User: What is the target, and where does the binder sit?

Expert: It is a phosphopeptide-binding protein from Actinomycetota, or possibly one domain of it. The site spans several strands and their neighbouring loops.

User: The target sequence is: MNMENTGAIPAVSSDTSPLPAIEDGHLEGLEKGSAALLVRSGPQRNQRFILTGPKITLGRSDDSNIVLDDVTVSRSHALIVKDSSSWTIKDSGSLNGIYVNFIRIEDAKLSAGDDVQIGKYRFTFLLPEQKI

The starting design, a helical minibinder of 89 residues, is: PSLAERLRAEAARLEGEFRRLAERFRRLLRSRGLDPEDDVDYLRAAMAVEWIREKAPQGFSEEIVARLREVLEAVREEFRAKERELEAR

Co-folded model of the target and the binder:
Amino acid sequence: MNMENTGAIPAVSSDTSPLPAIEDGHLEGLEKGSAALLVRSGPQRNQRFILTGPKITLGRSDDSNIVLDDVTVSRSHALIVKDSSSWTIKDSGSLNGIYVNFIRIEDAKLSAGDDVQIGKYRFTFLLPEQKI
Amino acid sequence: PSLAERLRAEAARLEGEFRRLAERFRRLLRSRGLDPEDDVDYLRAAMAVEWIREKAPQGFSEEIVARLREVLEAVREEFRAKERELEAR
Repeated sequence: MNMENTGAIPAVSSDTSPLPAIEDGHLEGLEKGSAALLVRSGPQRNQRFILTGPKITLGRSDDSNIVLDDVTVSRSHALIVKDSSSWTIKDSGSLNGIYVNFIRIEDAKLSAGDDVQIGKYRFTFLLPEQKI
Repeated sequence: PSLAERLRAEAARLEGEFRRLAERFRRLLRSRGLDPEDDVDYLRAAMAVEWIREKAPQGFSEEIVARLREVLEAVREEFRAKERELEAR
């Protein structure tokens, strides 16, 4: 059941799973100062790429830090940069662009839970759980 | 209905619009011997459906719903552009 297909506005979704990036084992083992990209769609679904940077390259090239071996990904597609505790993703001149929360960007700050599309890959950006 | 209920209903409606648009992309691309899984405009529409479903338990803000409407219009324009491009061949 989804909200549109039932013809009525559901009070409760049948999919009760929370966004995994925020609550559960997807944050397990993620050290302070690191971040991750969790593959939600595309090849390697459910795999987690740990970002320990300060600079992490993503692309189809075997020389990339994160190799996304698919024709929809440019050889040098994206760069993720850590500055202090802030993370930024930048387009490295890709053919197909980068979409953050479904908006085409050249350069964008990443927040926990952000959706990132690179070619046929869709990721959730993860940060370690904040402790006070 | 509460604001949260209205936003959830609007997100469900937008999910349907994205799903129909993705189906139109897929049909158009396949009719021309192209693989939809290699087309980022199709993928963007299909991924919006997945994302809306993932977010439904948490609910939607007015800002997110407004953003989805903007994305839907952008992807619709991409569909029209692709349709024109493929018809010219």

Expert: All structures and binding effects here are computed rather than measured, and may be mistaken.

User: Binder M47, on helix 2, packs against target Q117, K120 and R122, and E54 forms salt bridges with target R40 and R122. Can the M47N, E54D variant out-bind the start?

Expert: No, it is predicted to fall far short. The binder shifts, and D54 keeps the salt bridges, while N47 hydrogen-bonds to target Q117 and touches R122 but leaves K120. Asparagine probably covers this patch less well than methionine, though either change could be responsible.

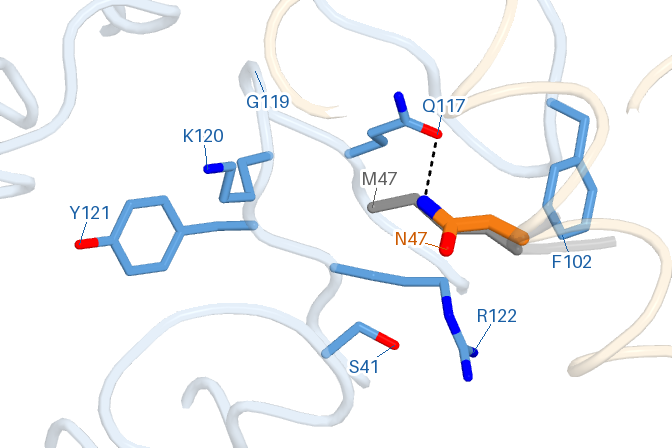
M47N near target Q117, K120 and R122, with the old side chain gray, the new one orange and the target blue. Dashes in these pictures mark polar contacts in a single prediction; the text goes by what most predictions agree on, which may be fewer bonds.

User: Say we engineer in E15F and R67Y. E15, on helix 1, has no steady contact, and R67, on helix 3, leans on target I103. Gain, loss or no real change?

Expert: A large predicted loss, with no reliable binding pose. A rigid ring may fit poorly where flexible arginine lay, but F15 could also contribute.

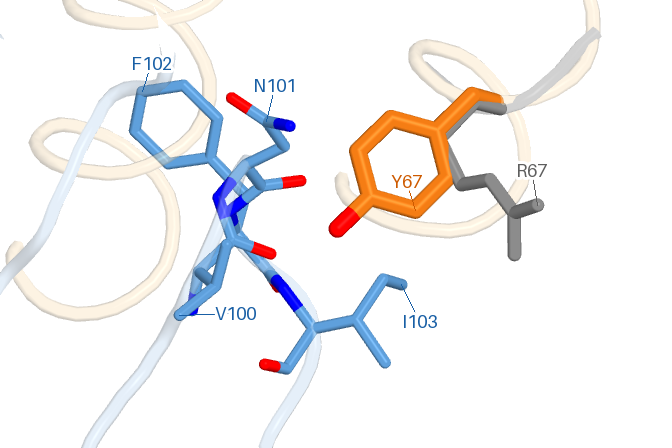
R67Y overlaid on the earlier pose, near target N101, F102 and I103.

User: A12 makes no lasting contact, and V40, on helix 2, meets target N96. Before I order A12M with V40L, do they hurt binding?

Expert: Yes, predicted binding suffers badly. M12 stays clear, and L40 meets target G119 and K120 instead. Binder R44 gains a hydrogen bond to target Y99, but binder W51 loses target D115. The longer leucine may push the helix out of place.

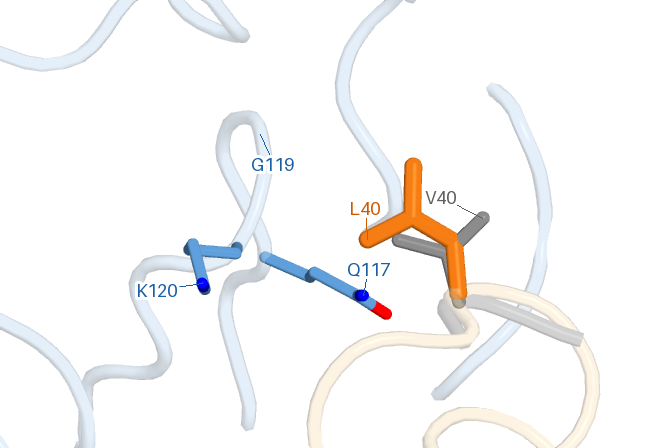
V40L near target G119 and K120, with the old binder overlaid on the new pose.

User: On helix 2, A48 rests against target F102, and Q58 has no steady partner. Do A48D and Q58M improve complementarity?

Expert: No, modelled binding worsens greatly, and no dependable pose emerges. The likelier culprit is aspartate, which would bury a charge against an aromatic ring.

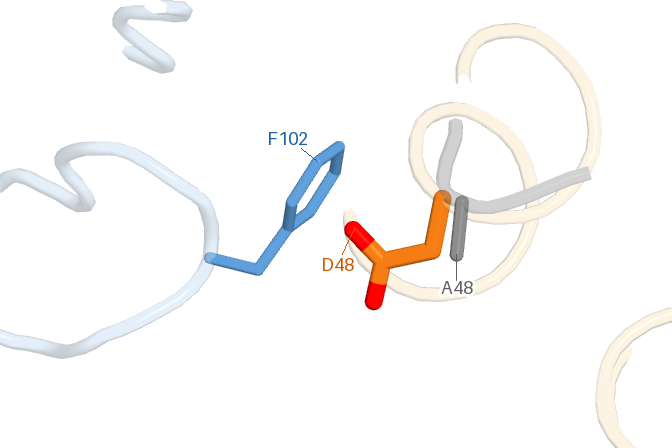
A48D overlaid on the earlier pose, beside target F102.

User: R19, on helix 1, has no steady contact. R44 lies against target Y99 and hydrogen-bonds to the F102 backbone. Can R19G with R44H out-bind the start?

Expert: No, it falls far short in the prediction. H44 keeps both interactions and also packs against target F102, so the contacts don't explain the loss. Glycine may weaken helix 1, or arginine's charge may matter at 44.

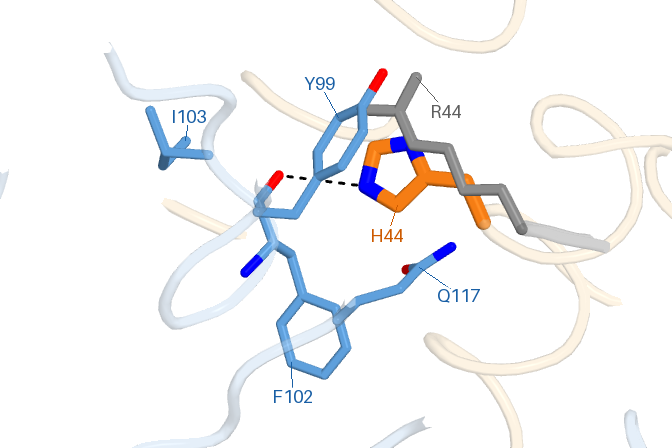
R44H near target Y99 and F102.

User: Say we make E37Q and E54A. Loop residue E37 has a backbone hydrogen bond to target K120, and E54 pairs with target R40 and R122. Gain, loss or neither?

Expert: A large computed loss. Q37 keeps its bond, but alanine forfeits the salt bridges. As the binder shifts, V40 gains target G119, while M47, E50 and W51 lose target K120, S41 and D115 respectively. The acid at 54 probably helps anchor helix 2.

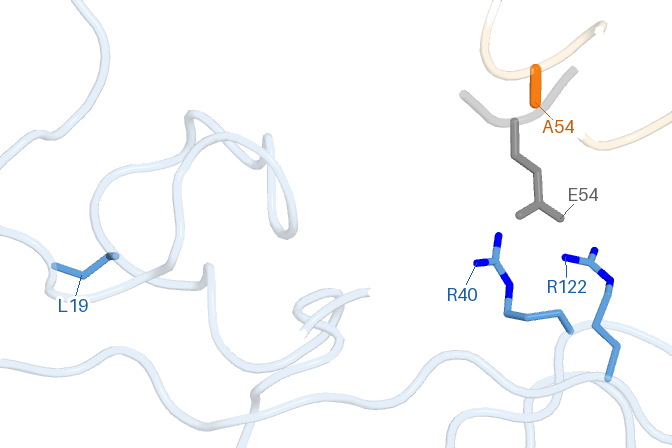
E54A near target L19, R40 and R122.

User: Neither R19 nor R20 steadily touches the target. Would ordering R19K with R20E hurt binding?

Expert: No, it is predicted to help, and this variant becomes the working design. The pose shifts, but neither new residue makes a steady contact, so any benefit is probably indirect, perhaps through altered surface charge.

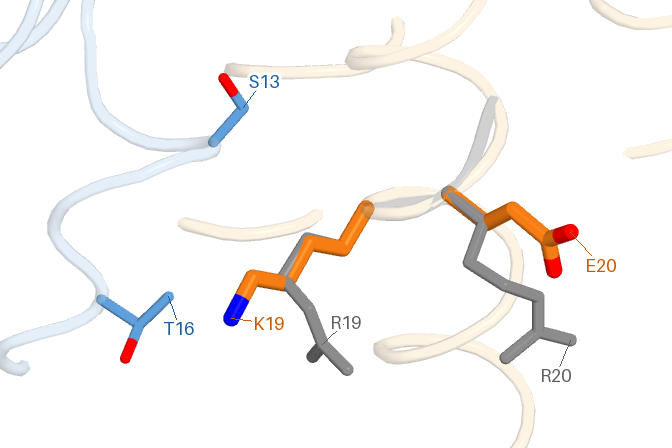
R19K and R20E with target S13 and T16, the old binder overlaid on the new pose.

User: Loop residue D35 has no steady partner, and R67 leans on target I103. Do D35N and R67E improve the working design's fit?

Expert: No, predicted binding is far worse. N35 gains nothing, and E67 loses target I103. Glutamate may be too short to replace arginine's packing there.

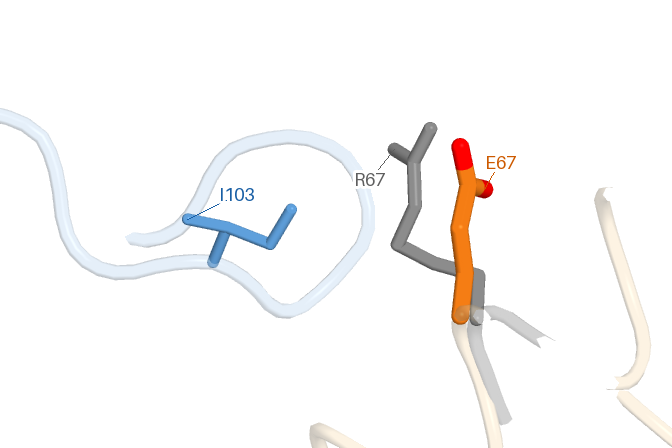
R67E near target I103.

User: E37 bonds to target K120 through its backbone, and M47 covers target Q117, K120 and R122. Can E37Q with M47E out-bind the working design?

Expert: No, it is predicted to fall far short, with no trustworthy pose. An acid looks attractive beside lysine and arginine, but position 47 probably needs to pack against their hydrocarbon stems. E37Q may share the blame.

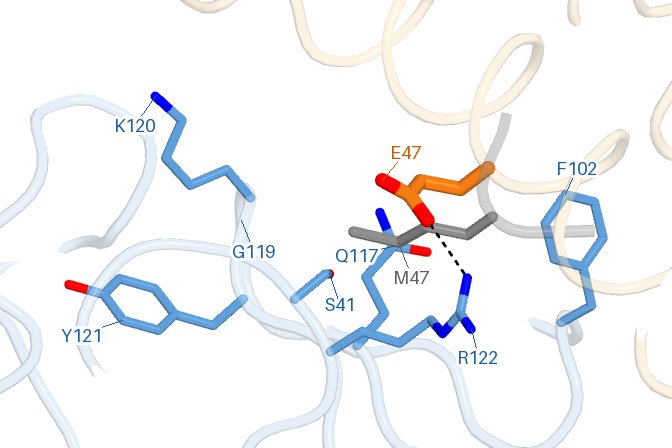
M47E near target Q117, K120 and R122.

User: Say we introduce A46M and E50Y on helix 2. A46 grazes target P10 and V12. E50 touches target I9, hydrogen-bonds to S41 and pairs with R122. Gain, loss or neither?

Expert: A large predicted loss. The binder shifts, with M46 brushing target T16 and Y50 lying on S17 and P18. Binder R44 loses its bond to target F102, and binder M47 leaves target K120. Giving up glutamate's polar links probably outweighs the new packing.

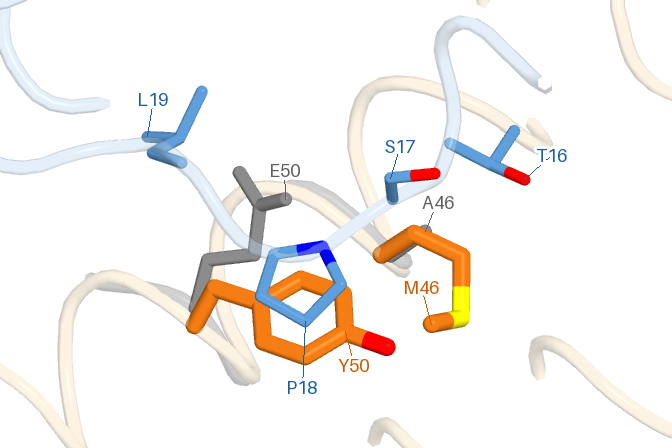
E50Y and A46M near target T16, S17 and P18, with the old binder overlaid on the new pose.

User: E23, on helix 1, has no steady contact, and A46 only skims target P10 and V12. Before I order E23D with A46I, do they hurt?

Expert: No, they are essentially neutral in the prediction, so the working design stays. The pose shifts, and neither new residue holds a contact. Position 46 seems peripheral enough to accept extra bulk.

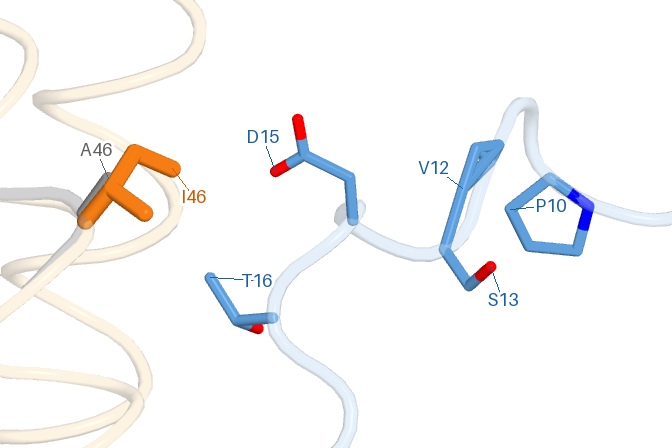
A46I near target P10, V12 and T16.

User: E37 has its backbone bond to target K120, and R44 engages target Y99 and F102. Do E37K and R44Q improve complementarity?

Expert: No, modelled binding worsens sharply, and the pose becomes uncertain. Lysine could repel target K120, and glutamine lacks arginine's reach and charge.

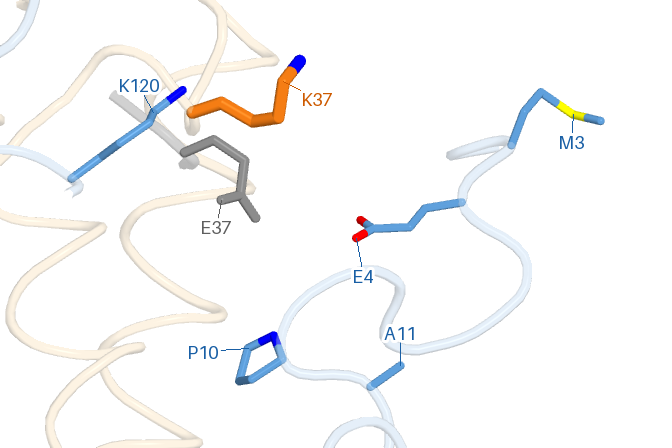
E37K near target P10, A11 and K120.

User: A12 on helix 1 and E70 on helix 3 both lack steady contacts. Can A12S with E70L out-bind the working design?

Expert: Yes, it is predicted to, and both changes carry forward. Neither new residue engages the target, so contacts offer no explanation. Leucine might steady helix 3.

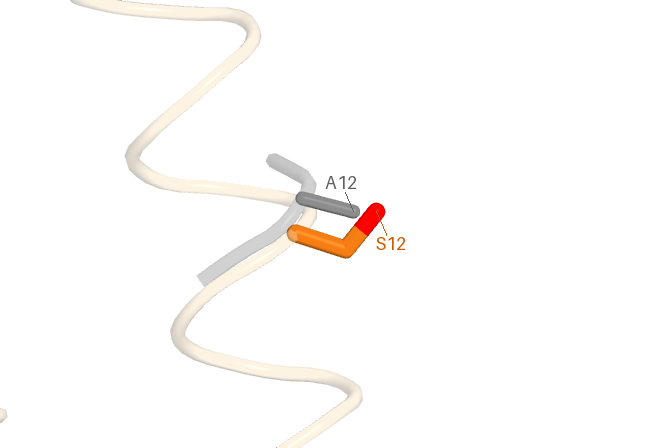
A12S, with no target residue close enough to draw.

User: Say we put in E37W and E54L, where E37's backbone bonds to target K120 and E54 pairs with target R40 and R122. Gain, loss or neither?

Expert: A large predicted loss, without a credible pose. Leucine cannot form salt bridges, and tryptophan may crowd the loop.

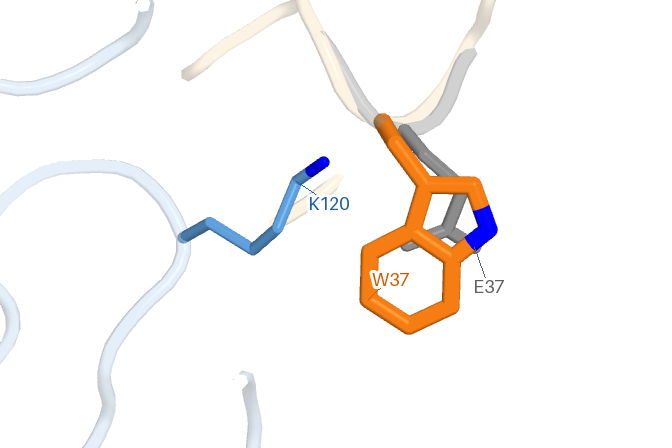
E37W overlaid on the earlier pose, beside target K120.

User: V40 meets target N96, and R44 holds target Y99 and the F102 backbone. Would ordering V40N with R44S hurt?

Expert: Yes, computed binding suffers heavily, and no reliable pose is found. Serine is probably too short to do arginine's job, and asparagine makes a nonpolar contact polar.

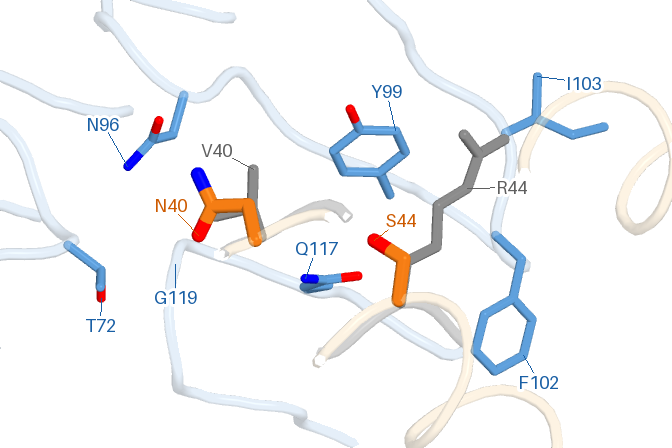
V40N and R44S overlaid on the earlier pose, near target N96, Y99 and F102.

User: K19 has no steady partner, and M47 packs against target Q117, K120 and R122. Do K19Y and M47F improve complementarity?

Expert: Yes, predicted binding improves, and this becomes the working design. F47 keeps those partners and adds target S41, while Y19 just brushes target A8. The pose shifts, and binder R53 leaves target P18. The ring at 47 plausibly fills the patch better, though neither change is tried alone.

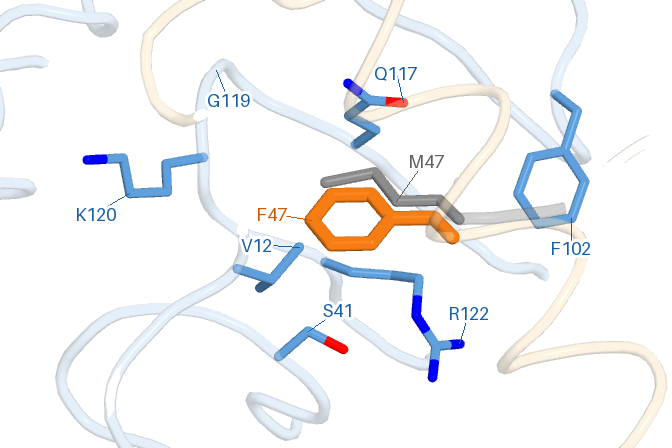
M47F near target S41, Q117, K120 and R122.

User: Y19 grazes target A8, and E50 engages target I9, S41 and R122. Can Y19W with E50P out-bind the working design?

Expert: No, it is predicted to fall short. The binder shifts, W19 has no steady contact, and P50 touches only target T16. Proline removes the polar links and may kink helix 2.

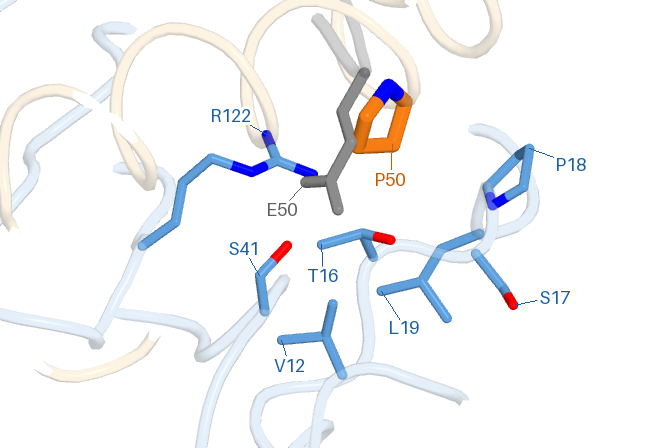
E50P near target T16, S41 and R122.

User: Which design is best overall?

Expert: The one carrying A12S, R19Y, R20E, M47F and E70L. It is predicted to bind far better than the start, with a confidently modelled interface.

Its sequence is: PSLAERLRAEASRLEGEFYELAERFRRLLRSRGLDPEDDVDYLRAAFAVEWIREKAPQGFSEEIVARLRLVLEAVREEFRAKERELEAR

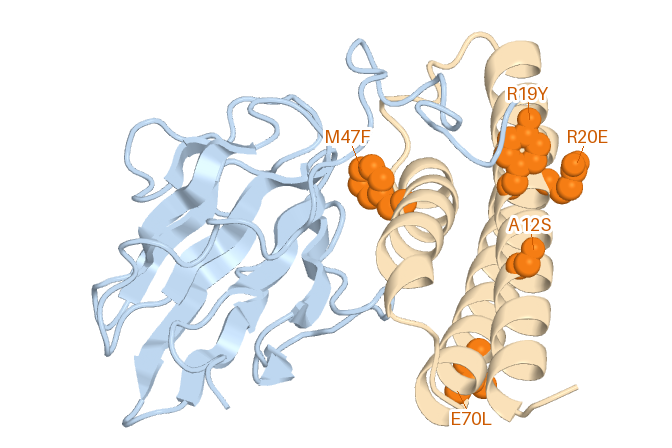
The final complex, with the target pale blue, the binder pale orange and side chains that differ from the start as orange spheres.

User: So what does this target want from a binder?

Expert: The predictions favor an interface carried mainly by helix 2. They favor a large nonpolar side chain at 47, such as phenylalanine, against target Q117, K120 and R122. Glutamates at 50 and 54 pair with target R122 and reach S41 and R40 respectively. Binder A48, W51 and V71 give target F102 a nonpolar surround, and arginines at 44 and 67 lie against target Y99 and I103. Valine suits position 40 beside target N96, while binder E37 and D38 hold target K120 by a backbone bond and a salt bridge.

Because the changes come in pairs, individual effects remain inferences. Still, the predictions argue against polar residues at 47, charge at 48, removing the acids at 37, 50 or 54, and replacing V40, R44 or R67. Positions outside the interface, such as 12, 19, 20 and 70, offer more room for change, though glycine within a helix deserves caution.